Student: Which surface does this nanobody cover? The target is YlmA, a putative ABC transporter ATP-binding protein from Mycobacteriaceae.

Target: MLGRWRERYEDVDYHQAIDMLESLGAEHLADRSYGTLSEGERKRVLIARALMTDPELLLLDEPAAGLDLGGREELVARLADLAADPDAPALVLVTHHVEEIPPGFSHCMLLSEGEVVAAGLLSDVLTADNLSAAFGQSIALDVIDGRYFARRTRARAAHRRRA

Starting nanobody: QVQLQESGGGVVGPGGSLRLACAFSGRINLIQISAWFRQTPGEERDFVAAIRGSGRSTSYGDFVEGRFTITRDNAKNTVNLQMNFLKPEDTADYYCAAILAVGDYIGLNYWGQGTQVTVSS

Predicted structure:
Amino acid sequence: MLGRWRERYEDVDYHQAIDMLESLGAEHLADRSYGTLSEGERKRVLIARALMTDPELLLLDEPAAGLDLGGREELVARLADLAADPDAPALVLVTHHVEEIPPGFSHCMLLSEGEVVAAGLLSDVLTADNLSAAFGQSIALDVIDGRYFARRTRARAAHRRRA
Amino acid sequence: QVQLQESGGGVVGPGGSLRLACAFSGRINLIQISAWFRQTPGEERDFVAAIRGSGRSTSYGDFVEGRFTITRDNAKNTVNLQMNFLKPEDTADYYCAAILAVGDYIGLNYWGQGTQVTVSS
Repeated sequence: MLGRWRERYEDVDYHQAIDMLESLGAEHLADRSYGTLSEGERKRVLIARALMTDPELLLLDEPAAGLDLGGREELVARLADLAADPDAPALVLVTHHVEEIPPGFSHCMLLSEGEVVAAGLLSDVLTADNLSAAFGQSIALDVIDGRYFARRTRARAAHRRRA
Repeated sequence: QVQLQESGGGVVGPGGSLRLACAFSGRINLIQISAWFRQTPGEERDFVAAIRGSGRSTSYGDFVEGRFTITRDNAKNTVNLQMNFLKPEDTADYYCAAILAVGDYIGLNYWGQGTQVTVSS
């Protein structure tokens, strides 16, 4: 093993792959067949593979689509870790659900009917007023622990003080 | 440099009607979305109605359901809200707001001062 300079090169690549899987909570998947993975596990493996190319920008197009609640929340947590990592690439997330936005994202572009309705800092763009105007319905927006939750507000006046 | 000015508020009995107008100081064809919101003291603003710049796509908050109609009047440079069958629950300050097709995309960046609607018993 002492003459392992080519194996050492391959060992470095293997460690990088394991490190990427670990950063996404998927290091236990390193030796498993892709076909045996859950949808959430597959999503994390695919992201790890993309990160192995050392990109400057990572575009995630609806990455939580098809996940159950647990899979979605695990993916969001791992993406939050990436957003906080100064060595990670810039992240662009495309989603239909504000609940999927990880903590640590800074900017947002809101689209409705193929048009930009708002763009800029996340806190300026993602507001109840903007969502309501964009989607044509009464929307309330809550922020809890850096996470966004949107709901329809049609019952708000009724259970406050409707006489 | 667009300014919005609401008018047409007032006091009306239950079942009555009012017509609100939102006058624009700029060219109305620059408006991507115009909207009406309402607010009672101590509560968040509530969405009433929206109309897209073409004038053909309209939407309403669930509580409106057929009682209000939003329209655009290019000749008067206004966006109007016809309110029929008014209820005491409709008592609020009514605000118009807009998103322009040009400038910074920060969403509803232009707001009027509000006009009071009171539906008295």

Tutor: It covers an acidic patch at E113 and E115, a nonpolar strand stretch from V116 to A119, and a helix and loop from D129 to S138. Numbering is sequential along each chain, not by an antibody scheme; residues we mention from 112 upward are the target's, and lower ones the binder's. All structures and outcomes here are computed, not measured.

Student: Where does the Q32H, I106V, G107M variant stand against the start?

Tutor: Far behind, by prediction, with no reliable binding pose. Q32 in CDR1 originally hydrogen-bonds to target E115 and the V116 backbone, while I106 and G107 in CDR3 skim the strand. Methionine might crowd that space, but the mutations can't be separated.

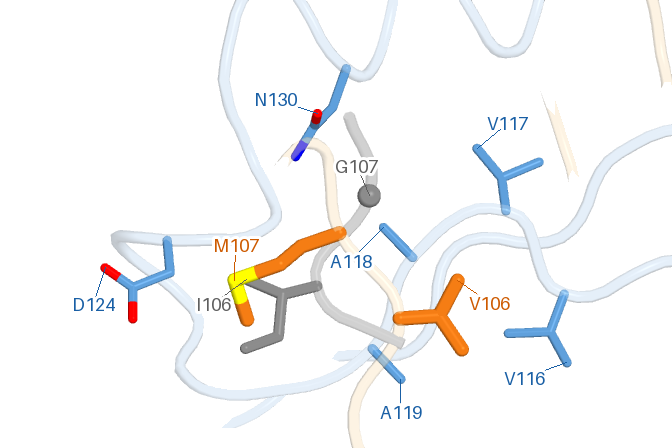
Binder mutations I106V and G107M near target V117, A118 and A119, with old side chains gray, new ones orange and target residues blue. Only one of the repeated predictions is pictured each time, with dashes for its possible hydrogen bonds; the discussion ignores those that don't recur across predictions.

Student: Is the binder improved by R52K, I99Y and I106L?

Tutor: It appears not; predicted binding is far worse, and placement uncertain. R52 in CDR2 hydrogen-bonds to S112 and forms salt bridges with E113 and E115. Lysine keeps the charge but lacks arginine's branched hydrogen-bonding tip. Tyrosine may also be bulky where CDR3's I99 rests on V117.

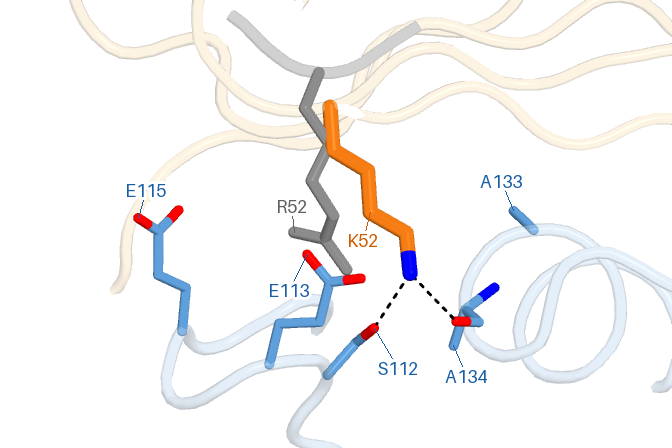
R52K near target S112, E113 and E115.

Student: How would R52M, S57K and I106L change engagement?

Tutor: They greatly weaken it in the prediction, leaving no dependable pose. Methionine cannot form R52's salt bridges, and a lysine at 57, where CDR2's serine grazes E113, doesn't rescue this combination.

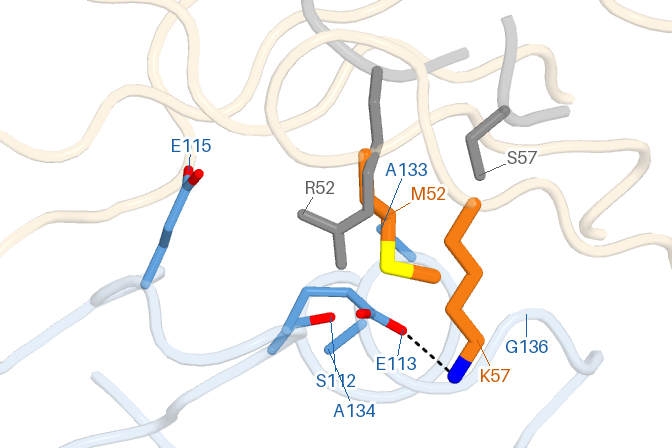
R52M and S57K near target S112, E113 and E115.

Student: Do S57K, G107P and L108V help, or are they a liability?

Tutor: A large predicted liability, with no settled pose. L108 in CDR3 lies against the helix at D129 and A133, its backbone hydrogen-bonding to N130. Shorter valine and rigid proline could disturb that fit.

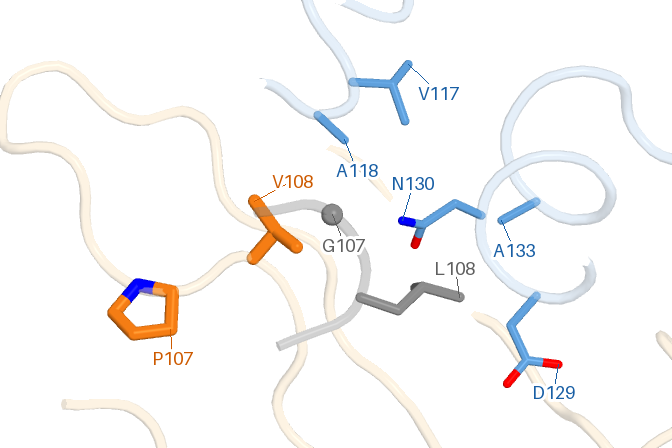
L108V and G107P, overlaid on the earlier pose, near target D129, N130 and A133.

Student: Where do R52K, S59Y and G107D leave us?

Tutor: Far behind the start, with no trustworthy pose predicted. Besides losing the arginine, this variant puts a large ring where CDR2's S59 meets G136, and a charge beside nonpolar V117 and A118. Any of these could hurt.

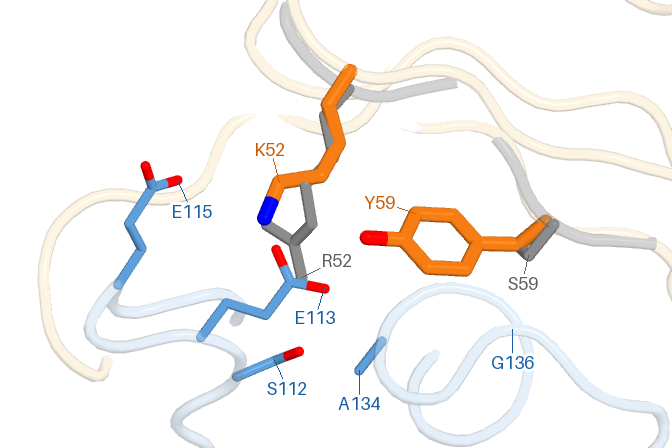
R52K and S59Y, overlaid on the earlier pose, near target E113, E115 and G136.

Student: Is the binder improved by Q32K, S34A and S57K?

Tutor: It appears so; predicted binding improves, making this the current lead. K57 now lies against E113 and forms a salt bridge with it, while R52 gives up that bridge and gains a hydrogen bond to the A134 backbone. K32 keeps the V116 backbone bond but loses the one to E115; position 34 makes no lasting contact. Positive charge plausibly suits this patch, though S57K also appears in two much weaker variants.

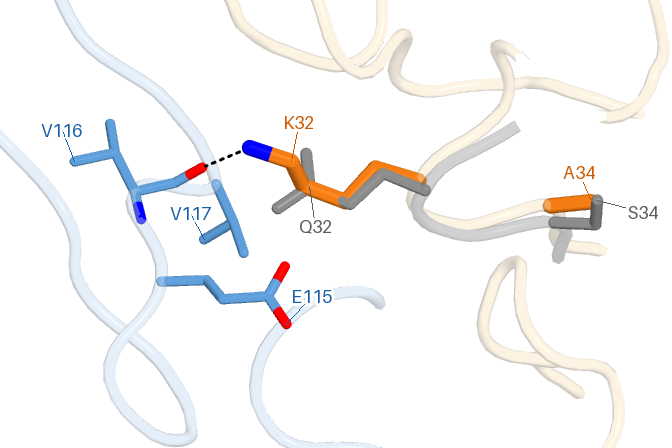
Q32K and S34A near target E115, V116 and V117.

Student: How would R56L, A101L and G107S change engagement?

Tutor: They weaken predicted engagement relative to the current lead, despite new contacts. In CDR3, L101 reaches V116 and A118, which alanine did not, and S107 sits against A118 and hydrogen-bonds to the A119 backbone. However, K32 loses its V116 bond, R52 its A134 bond, and I99 trades V117 for N130. Position 56 has no stable contact either way, so the cause is unclear.

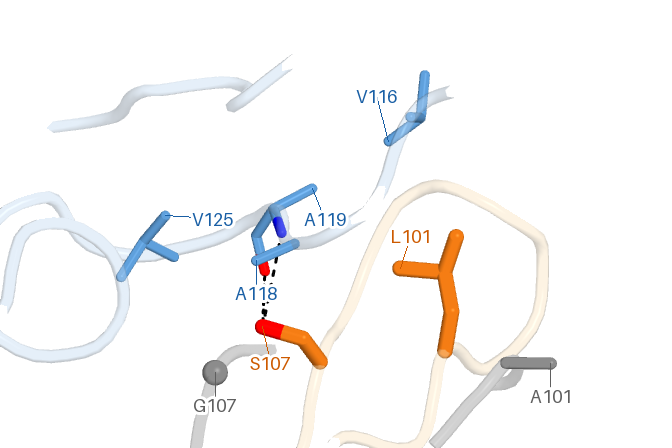
G107S and A101L near target V116, A118 and A119, with the old binder overlaid on the new pose.

Student: Are R52V, K57R and L108T a help or a liability?

Tutor: A severe predicted liability, with no convincing pose. Valine cannot supply R52's hydrogen bonds to S112 and A134, and threonine shortens the side chain against the helix. Arginine at 57 at least retains the charge facing E113.

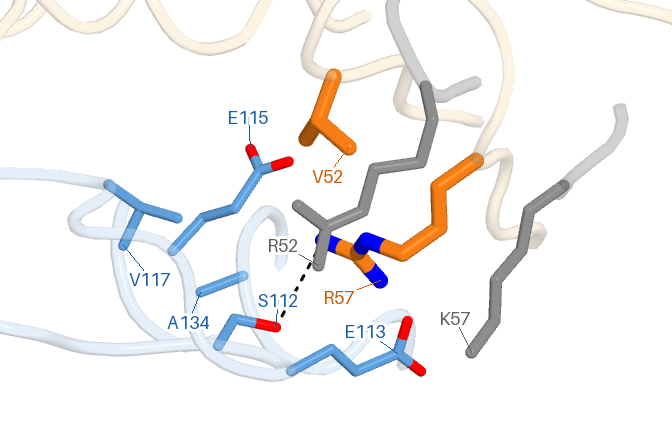
R52V and K57R near target S112, E113 and A134.

Student: Where does K32W, R52H, I99V stand?

Tutor: Far behind the current lead in the prediction, and without a firm placement. Histidine is shorter than arginine and mostly uncharged, tryptophan removes the lysine bonding to V116, and valine offers V117 less surface.

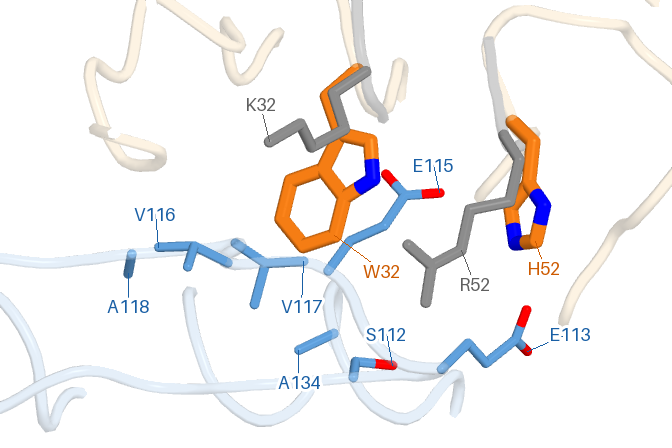
R52H and K32W, overlaid on the earlier pose, near target S112, E115 and V116.

Student: Is the binder improved by R52H, S59D, I106T and L108V?

Tutor: It appears not; modelled binding is far worse and the pose unresolved. In the current lead, I106 nestles against V117 and A118 and pairs with the A119 backbone. Threonine and valine trim nonpolar surface at the strand and helix, while the arginine again goes and an acid arrives beside G136.

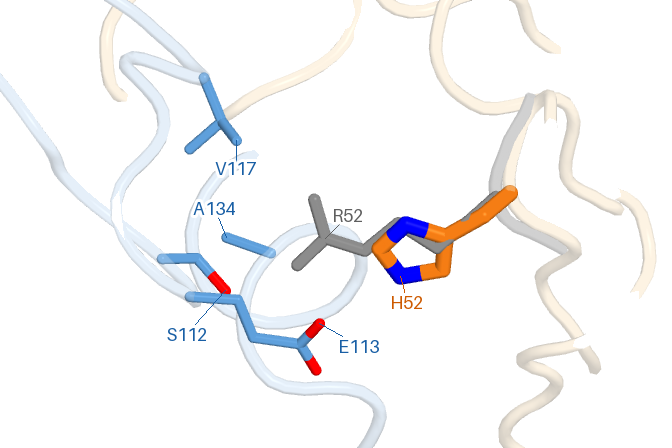
R52H, overlaid on the earlier pose, near target S112, E113 and A134.

Student: How would S59D, G107D and L108K change engagement?

Tutor: Predicted engagement falls sharply, with no credible pose even though R52 remains. All three put charges at uncharged binder positions near G136, the strand and the helix, where shedding water may be costly.

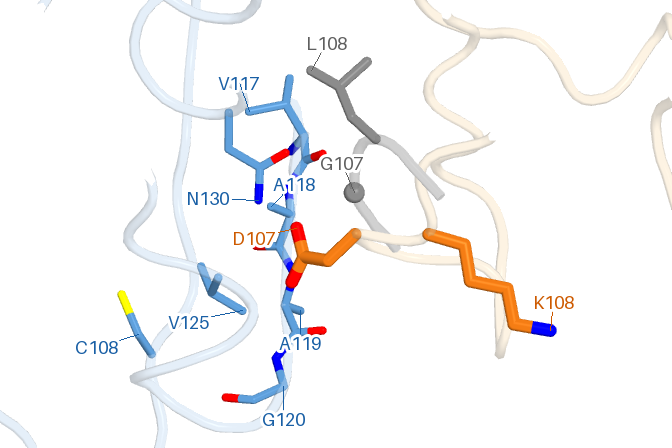
L108K and G107D, overlaid on the earlier pose, near target V117, A118 and N130.

Student: Do A101L, I106N and G107S help or hurt?

Tutor: They improve predicted binding and give the new current lead. L101 reaches V116. N106 only brushes A119 and G120, while S107 takes over contact with A118 and backbone pairing with A119, adding a side-chain hydrogen bond there. K32 swaps its V116 bond for an E115 salt bridge and contact with V117, though I99 leaves V117 and L108 leaves D129. A101L and G107S fared worse alongside R56L, so context matters: perhaps asparagine makes room for serine, or keeping R56 helps.

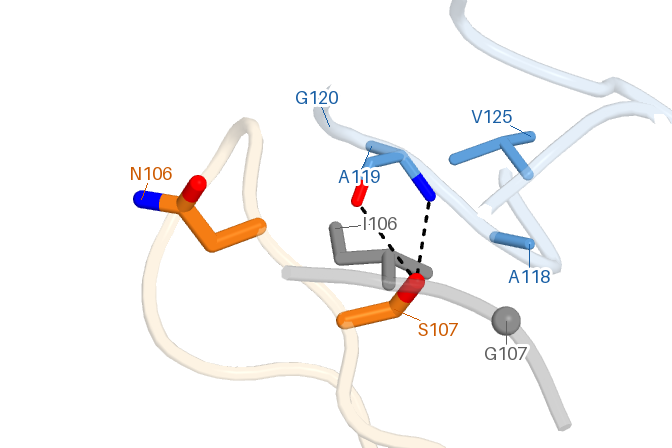
G107S and I106N near target A118, A119 and G120, with the old binder overlaid on the new pose.

Student: Where does N29D, G55S, L100V, L108F stand?

Tutor: Ahead in the prediction, so it becomes the current lead. None of these loop positions touches the target consistently before or after, including 108 by now. R52 gains contact with E113, and K32 sits less snugly against E115. The contacts don't explain the gain; altered loop shape might.

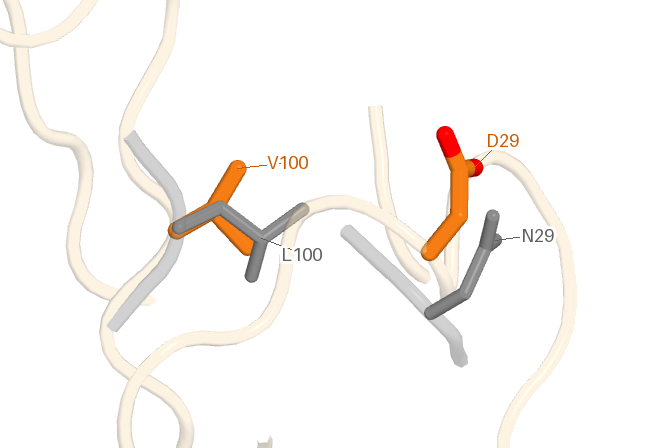
N29D and L100V, with no target residue close enough to draw.

Student: Is the binder improved by I33N, A35M and L101D?

Tutor: It appears not; predicted binding worsens and the pose shifts. I33 in CDR1 spans V117, A133 and A134, whereas asparagine only hydrogen-bonds to the V117 backbone. D101 loses leucine's hold on V116 and A118, and K32 loses its salt bridge. M35 meets A133 more fully than alanine, but that probably cannot offset the lost nonpolar contact.

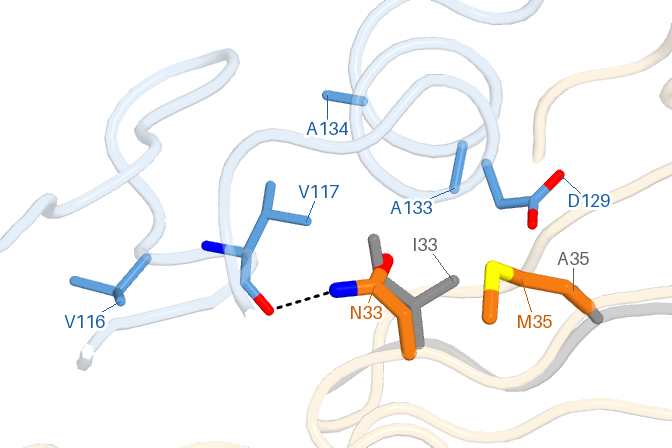
I33N and A35M near target V117, A133 and A134.

Student: How would R52Q, S54Y, I99R and Y105K change engagement?

Tutor: They weaken it greatly in the prediction, with no reliable pose. Glutamine cannot keep R52's salt bridge to E115, and tyrosine replaces the CDR2 serine hydrogen-bonding to that same glutamate. Arginine brings charge where I99 now meets A118 and N130. Y105 in CDR3 is by now peripheral.

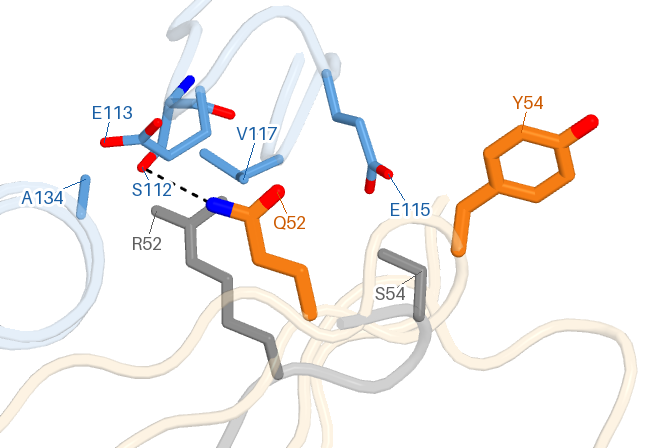
R52Q and S54Y near target S112, E113 and E115.

Student: Are S54R, I99K and Y105F a help or a liability?

Tutor: A large predicted liability, with placement uncertain. Arginine might seem suited to E115, but could be too long for serine's spot, and lysine again puts charge against A118. Neither explanation is isolated.

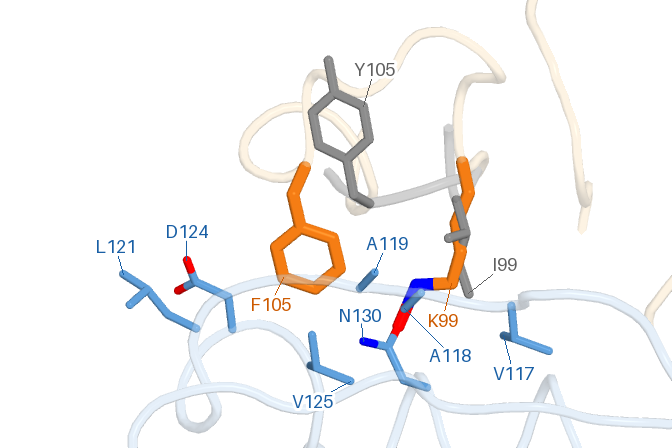
I99K and Y105F near target A118, A119 and N130.

Student: Which design is best overall?

Tutor: The one combining Q32K, S34A and S57K, then A101L, I106N and G107S, then N29D, G55S, L100V and L108F. It is predicted to bind far better than the start, with a confidently modelled interface.

Final nanobody: QVQLQESGGGVVGPGGSLRLACAFSGRIDLIKIAAWFRQTPGEERDFVAAIRGSSRKTSYGDFVEGRFTITRDNAKNTVNLQMNFLKPEDTADYYCAAIVLVGDYNSFNYWGQGTQVTVSS

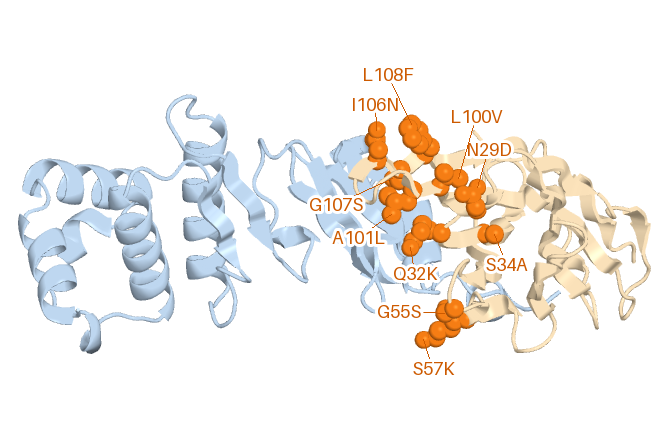
The final complex, with the target pale blue, the binder pale orange and side chains differing from the start as orange spheres.

Student: What does this target want from a binder?

Tutor: The predictions favor positive side chains at the acidic patch: binder K32 and R52 toward E115, and K57 toward E113, with small, polar S54 alongside. They favor nonpolar I33, I99 and L101 over V116 to A118 and the neighboring helix, and S107 hydrogen-bonding to the A119 backbone. In the framework, aromatic F37, F47 and W111 cover the helix and following loop, while R45 pairs with target D129 and D62 with target R152.

They disfavor replacing R52 or I99, making 33 and 101 polar, and putting bulk or charge at 54, 59 or 107. Since mutations always come in groups, these preferences are inferences rather than proven effects of single residues.